The target was Cys-tRNA(Pro)/Cys-tRNA(Cys) deacylase from Peptostreptococcaceae.

Target sequence: MKTKKTNAMRILEEKNINYTAHEYDSKGFMSGTEVAGKVGFANERVFKTLVTQGEKEYYVFILPSDAELSLKKAAKLAGEKNIHMINPNDLKKVTGYIKGGCSPVGMRKEYKTFIHDSALNQETILVSGGALGCQVEIEPKTLIENFDIQAEDIIQ

Starting binder sequence: MKKEKIFSILEEAKERLSLSDEEFEEILKLAKEILVELGKAEKIEELEKELEFAYFEAANKFPQTEREAKRAVKKLEKIVRKFLNN

Co-folded model of the target and the binder:
């Protein structure tokens, strides 16, 4: 079944950004290795989007699905004393996306966004397309340049 | 029977390192039914809050590392055991 166009997809199309949508059977949670296998891509190309909260602001981090975010590095990059994962009850209100479908493109606001610099070693990467079971394949330089994303070392 | 079903779902989830929304809802439904049977219906709200928070906290990190997925299933199991005294 073809996924309906998401807010993320509409924004990519409005900006004339090339992307390929990949659909797979999604479960409530599953490993990044399983997602990579279902879409037919190497693990290094599958990225996840995590939303964090500092004192008064939210910050977005895009990192390999098989890696864990360093909250210490994240706080330093954000200029925050401390940073923590967003409360799950706030995700939809803050981003407009549901769990398992959080895209770095098309959130409710423009949040300061970082991507792990290994993305730049790949011709394309996969990030959530903004719906369960949907990944969008996009060139990382295009993603970074069009959405004001900073490439940094953010993983443990 | 209900308790056995819950732990069967959790055991399979540990092996797969995944858990569907449908499986989570089944765990929640059965756990609430057990609390009623035990005369502990007043604990249902707390059980639901803790289980939902743990499940959605894990889902917020989608897709998970294998370590994160395993920890999430173990956390759900711990919460179920806490409320069902197992």
């Amino acid at each position: 079944m073809k996924t309906k166009k998401t807010n993320a997809m509409r924004i990519l199309e409005e900006k004339n950004i090339n992307y390929t949508a990949h659909e797979y059977d999604s479960k409530g949670f599953m490993s990044g290795t399983e997602v990579a296998g279902k879409v037919g891509f190497a693990n290094e190309r599958v990225f996840k989007t995590l939303v964090t909260q500092g004192e008064k602001e939210y910050y977005v981090f895009i990192l390999p699905s098989d890696a864990e975010l360093s909250l210490k590095k994240a706080a330093k990059l954000a200029g925050e004393k401390n940073i923590h994962m967003i409360n799950p009850n706030d995700l939809k209100k803050v981003t407009g996306y549901i769990k398992g479908g959080c895209s770095p493109v098309g959130m409710r606001k423009e949040y300061k966004t970082f991507i792990h610099d290994s993305a730049l070693n790949q011709e394309t990467i996969l990030v959530s397309g903004g719906a369960l079971g949907c990944q969008v394949e996009i060139e990382p330089k295009t993603l970074i340049e069009n959405f004001d994303i900073q490439a940094e070392d953010i993983i443990q | 029977m209900k308790k056995e079903k819950i732990f069967s779902i959790l055991e399979e989830a540990k092996e797969r390192l995944s858990l569907s929304d449908e499986e989570f809802e089944e765990i929640l439904k059965l756990a609430k039914e057990i609390l009623v049977e035990l005369g502990k219906a007043e604990k249902i709200e707390e059980l639901e809050k803790e289980l939902e928070f743990a499940y959605f906290e894990a889902a917020n990190k989608f897709p998970q590392t294998e370590r994160e997925a395993k920890r999430a299933v173990k956390k759900l199991e711990k919460i179920v055991r806490k409320f069902l005294n197992n």

All structures were predicted, and every outcome reflects how the modelled interface scored rather than a measurement.

## Variant 1: F62M/Q64L

F62M/Q64L scored far above the starting design and became the template. In a binder loop, Met62 kept the contacts Phe62 had made with target Tyr24, Phe29 and Met30, but left Val35 and Gly100. Leu64 gave up Gln64's side-chain hydrogen bond to the Met30 backbone while retaining backbone bonds to Met30 and Gly32. Its nonpolar side chain may have better suited the neighbouring target Phe29 ring. Binder Leu17 also gained a backbone bond to target Ser31.

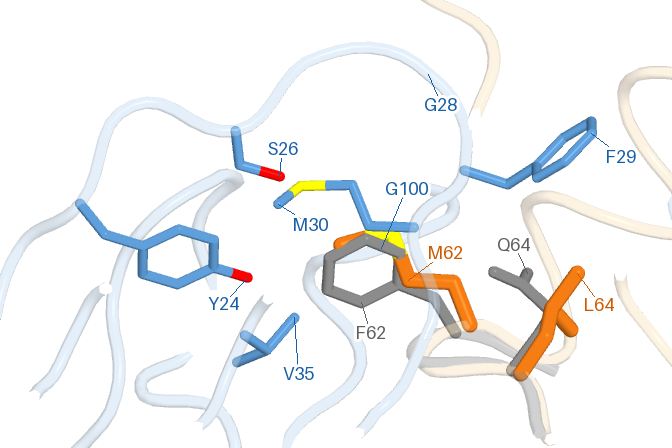
F62M/Q64L near target Tyr24, Phe29 and Met30, with old side chains gray, new ones orange and target residues blue. Throughout, dashed lines are the polar contacts of just the one model drawn; some don't hold up in repeat predictions, and the text doesn't count them.

## Variant 2: R16K/E68R

R16K/E68R was predicted to weaken binding sharply, and the complex could not be modelled reliably. Binder Arg16 had only grazed target Glu34, whereas binder Glu68, in helix 4, had formed a salt bridge with target Lys48. Reversing that charge was the likelier cause, even though the binder's glutamate had also lain near the target's own Glu68.

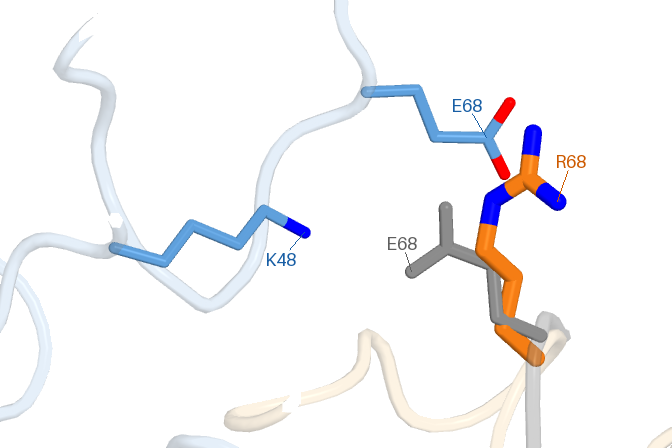
E68R with target Lys48 and Glu68.

## Variant 3: F53Y/M62S

With F53Y/M62S, the design scored above the template and replaced it. Binder Tyr53, in helix 3, rested on target Pro88 just as phenylalanine had. Ser62 stayed against target Phe29 and traded methionine's nonpolar contacts with Tyr24 and Met30 for a hydrogen bond to the Met30 backbone. A small polar residue may have suited this exposed backbone, though neither replacement was tested alone.

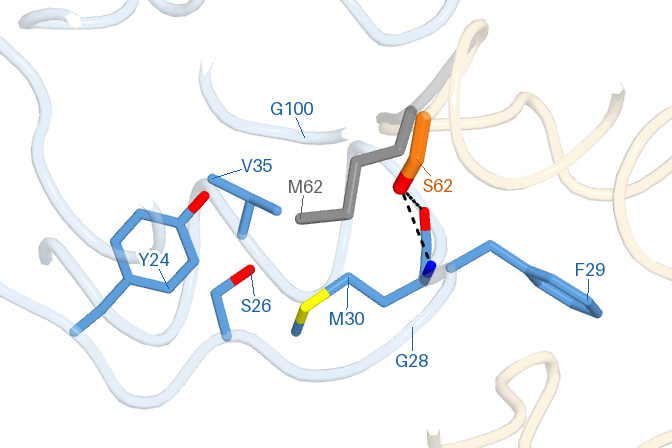
M62S near target Tyr24, Phe29 and Met30.

## Variant 4: S18K/F56V

S18K/F56V fell far below the template. Binder Lys18 kept serine's contact with target Met30 and added a salt bridge to Glu34, but also approached the like-charged Lys38. Val56 touched target Pro88 instead of Lys99, and binder Asn60 lost its packing against Pro88. Repulsion or the rearranged helix 3 contacts may have outweighed the new bridge.

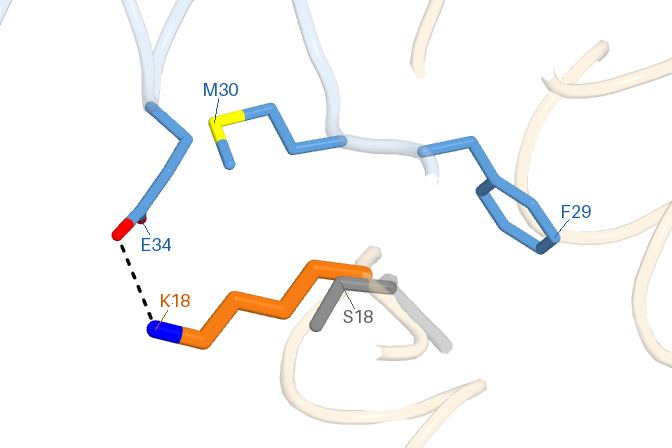
S18K beside target Phe29, Met30 and Glu34.

## Variant 5: S18I/S20G

Predicted binding was much weaker with S18I/S20G. Binder Ile18 reached beyond target Met30 to Lys27 and Glu34, while Gly20 largely lost serine's contact with Lys27. Placing a nonpolar group between charged residues, or loosening the loop with glycine, could have been costly.

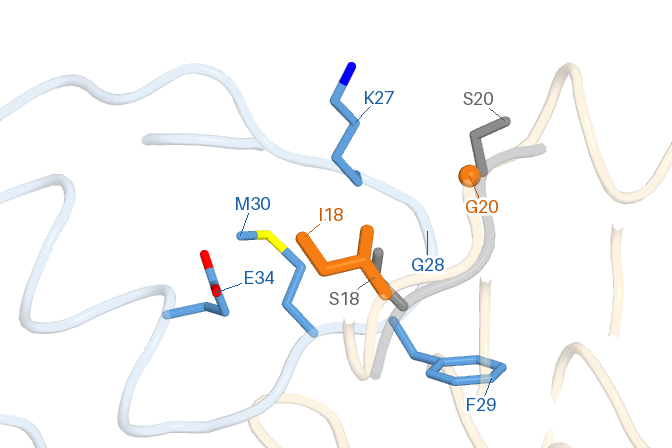
S18I/S20G near target Lys27, Met30 and Glu34.

## Variant 6: L64S/R71G

L64S/R71G scored far below the template and gave no dependable binding mode. Binder Leu64 had lain against target Phe29, while Arg71 had only brushed target Glu68. Serine offered the ring little nonpolar surface, and glycine may have destabilized helix 4.

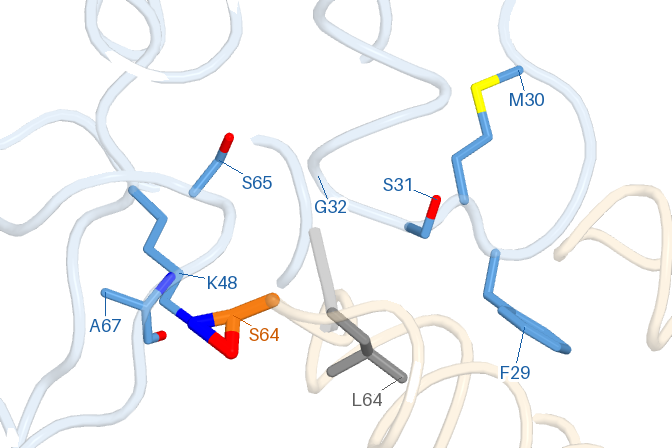
L64S with target Phe29, Met30 and Gly32.

## Variant 7: L17S/L64F

L17S/L64F was predicted to weaken binding greatly, leaving the binder's placement uncertain. Binder Leu17 had contacted target Ser31 and hydrogen-bonded to its backbone. Serine may have supported that loop poorly, or phenylalanine may have been too bulky where binder Leu64 had bonded to the backbone of target Met30 and Gly32.

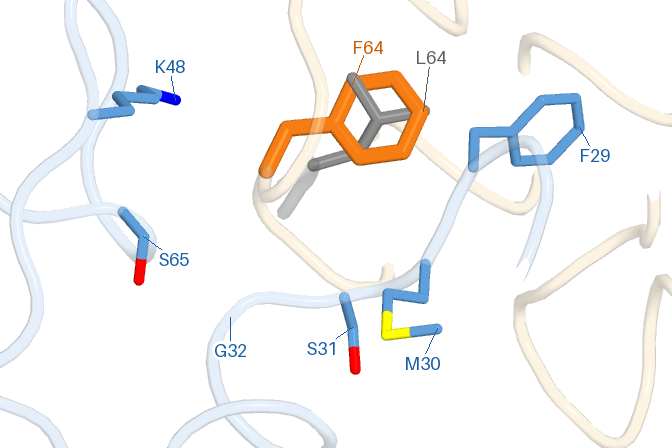
L64F with target Phe29, Met30, Ser31 and Gly32.

## Variant 8: D21E/E68L

The D21E/E68L variant came out far below the template, without a trustworthy model of the complex. Both original binder residues had formed salt bridges, Asp21 with target Lys99 and Glu68 with target Lys48. Glutamate preserved the charge at position 21, so removing it at position 68 seemed the more damaging replacement.

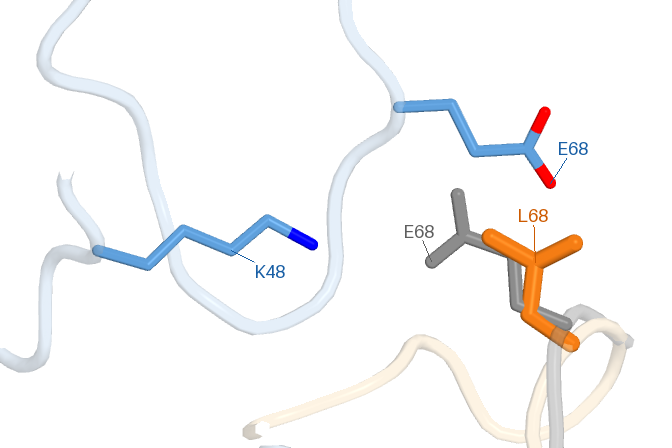
E68L with target Lys48 and Glu68.

## Variant 9: L19V/A59Y

L19V/A59Y scored well short of the template, a large drop. Binder Val19 preserved leucine's packing and backbone bond with target Phe29. Where Ala59 had touched only target Lys99, Tyr59 also reached Gly28, Gly100 and Leu132 and hydrogen-bonded to the Gly28 backbone. However, the binder lost Asp21's salt bridge, Leu17's packing on target Ser31 and Asn60's bond to the target Pro88 backbone, perhaps because the rigid ring displaced its neighbours.

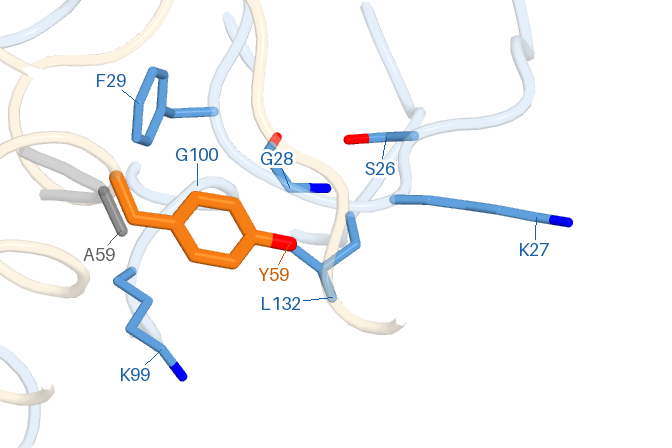
A59Y among target Gly28, Lys99, Gly100 and Leu132.

## Variant 10: E57Y/T65W

E57Y/T65W was predicted to weaken binding. Binder Glu57 had scarcely reached target Pro88, and Tyr57 settled against Met85. Trp65 kept threonine's contacts with target Asp66 and Ala67 and gained a backbone bond to Ser65, but lost the hydrogen bond to target Glu68. Binder Asn60 also lost its bond to the Pro88 backbone. The added aromatic surface apparently did not repay these polar losses.

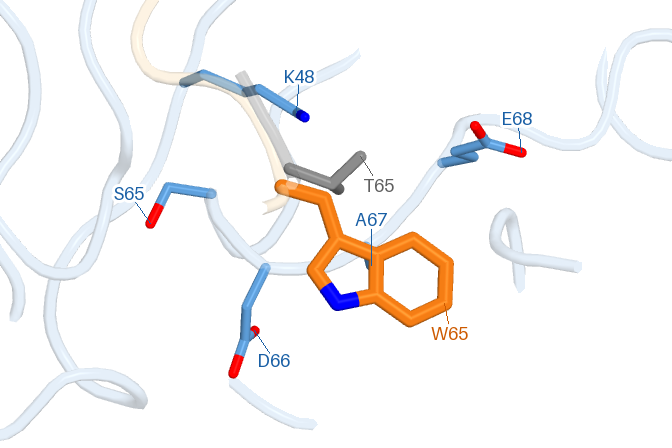
T65W along target Ser65, Asp66, Ala67 and Glu68.

## Variant 11: F56D/A59K

F56D/A59K was predicted to strengthen binding and was carried forward as the template. Both positions lay in binder helix 3 and had contacted target Lys99. Asp56 kept that contact and added Pro88; its charge plausibly suited the lysine, although no salt bridge appeared. Lys59 added a contact with target Gly28 and a backbone bond to Gly100. Binder Asn60 shifted its hydrogen bond from the target Pro88 backbone to that of Ile86, and Asp21's salt bridge disappeared. The gain could not be assigned to either replacement alone.

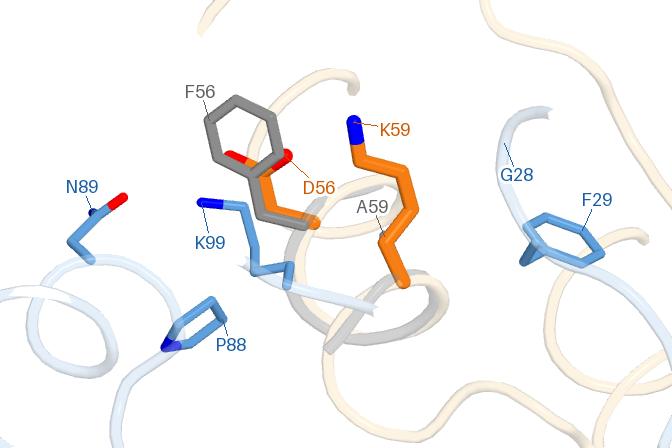
F56D/A59K near target Gly28, Pro88 and Lys99.

## Variant 12: L19I/K59I

L19I/K59I scored below the new template. Binder Ile19 engaged target Phe29 as leucine had, though Leu17 no longer rested against Ser31. Ile59 retained target Lys99 but lost Gly28 and the backbone bond to Gly100, suggesting that a shorter, branched side chain fitted this spot less well.

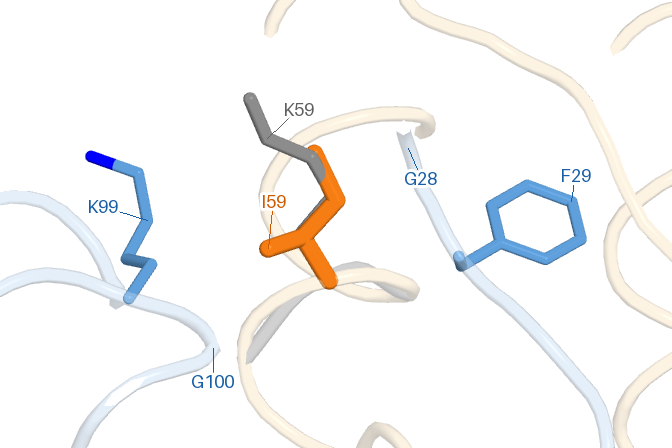
K59I near target Gly28, Lys99 and Gly100.

## Variant 13: S20A/E68Y

A large fall in predicted binding followed S20A/E68Y. Binder position 20 remained at the fringe of target Lys27 and Gly28. Tyr68 lost the salt bridge to target Lys48, and binder Arg71 lost its bridge to target Glu68. A new bridge between binder Asp56 and target Lys99 apparently could not compensate.

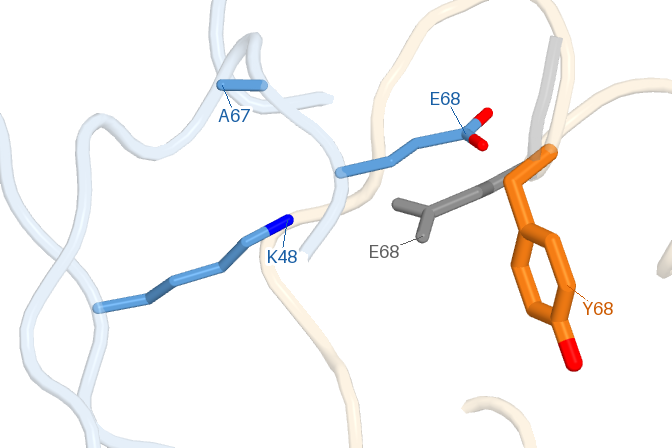
E68Y with target Lys48, Ala67 and Glu68.

## Variant 14: A58I/P63E

A58I/P63E scored far below the template, and no convincing complex emerged. Binder Ala58 had sat against target Phe29, where isoleucine may have lacked room. Pro63 had nestled among target Val35, Lys48 and Ser65, with its backbone hydrogen-bonded to Lys48. Glutamate could in principle have paired with that lysine, but it removed the ring that probably held the loop in shape.

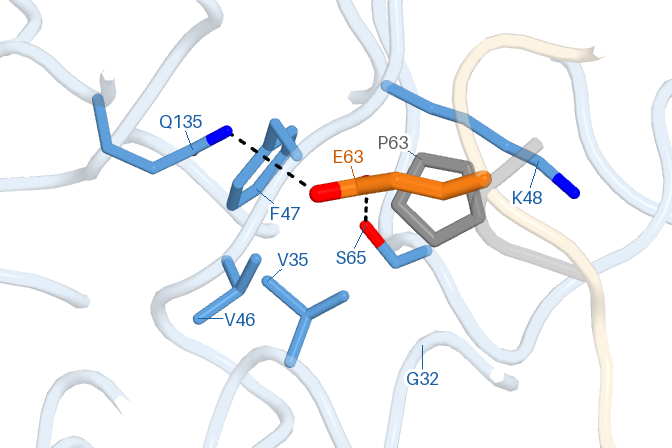
P63E among target Val35, Lys48 and Ser65.

## Variant 15: K59R/E68D

K59R/E68D was predicted to weaken binding substantially, although both charges were conserved. Binder Arg59 reproduced lysine's contacts with target Gly28, Lys99 and Gly100. Binder Asp68 lost the salt bridge to target Lys48 yet stayed near the like-charged target Glu68. Aspartate was probably too short, retaining the repulsion without the attraction.

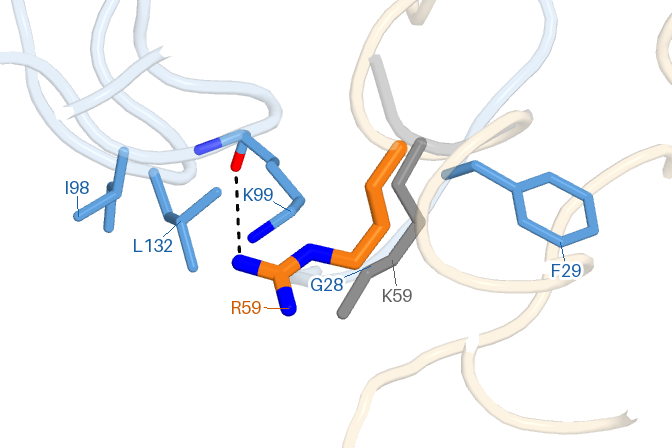
K59R near target Gly28, Phe29 and Lys99.

## The final design

Variant 11 was the best overall. It carried F53Y/F56D/A59K/F62S/Q64L, had a confidently modelled interface and scored far above the start.

Final binder sequence: MKKEKIFSILEEAKERLSLSDEEFEEILKLAKEILVELGKAEKIEELEKELEYAYDEAKNKSPLTEREAKRAVKKLEKIVRKFLNN

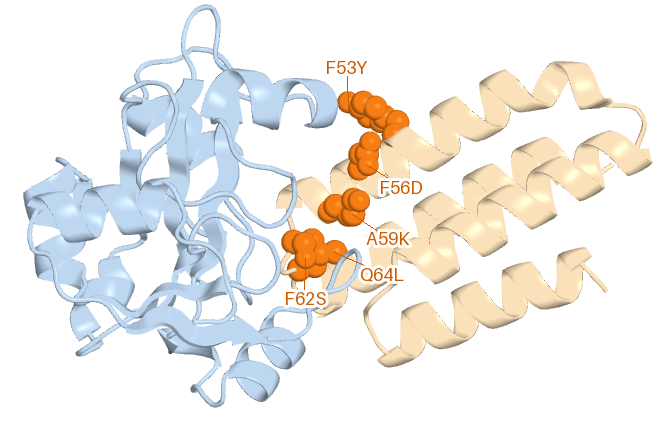
The final complex, with the target pale blue, the binder pale orange and side chains differing from the start as orange spheres.

## What the target wants

The predictions favored surrounding target Phe29 with binder Leu19, Tyr55, Ala58, Ser62, Leu64 and Ala72, while binder positions 17, 19, 62 and 64 hydrogen-bonded to the target backbone from Phe29 to Gly32. The best loop combined a small polar residue at 62, proline at 63 and a medium-sized aliphatic residue at 64. In helix 3, the preferred combination placed an aromatic ring at 53 against target Pro88, aspartate at 56 near Lys99, and a long, flexible lysine at 59 by Gly28 and Gly100.

The most consistent preference was for glutamate at binder position 68, apparently for both its charge and its reach to target Lys48. Every variant that replaced it scored far lower, while binder Arg67 and Arg71 paired with the target's Glu68 in the final model.

The predictions disfavored variants with larger residues at binder position 18, glycine at 20 or 71, or bulky rings at 57, 59, 64 or 65, even when these added contacts. Because replacements always came in pairs, each single-position preference remained an inference.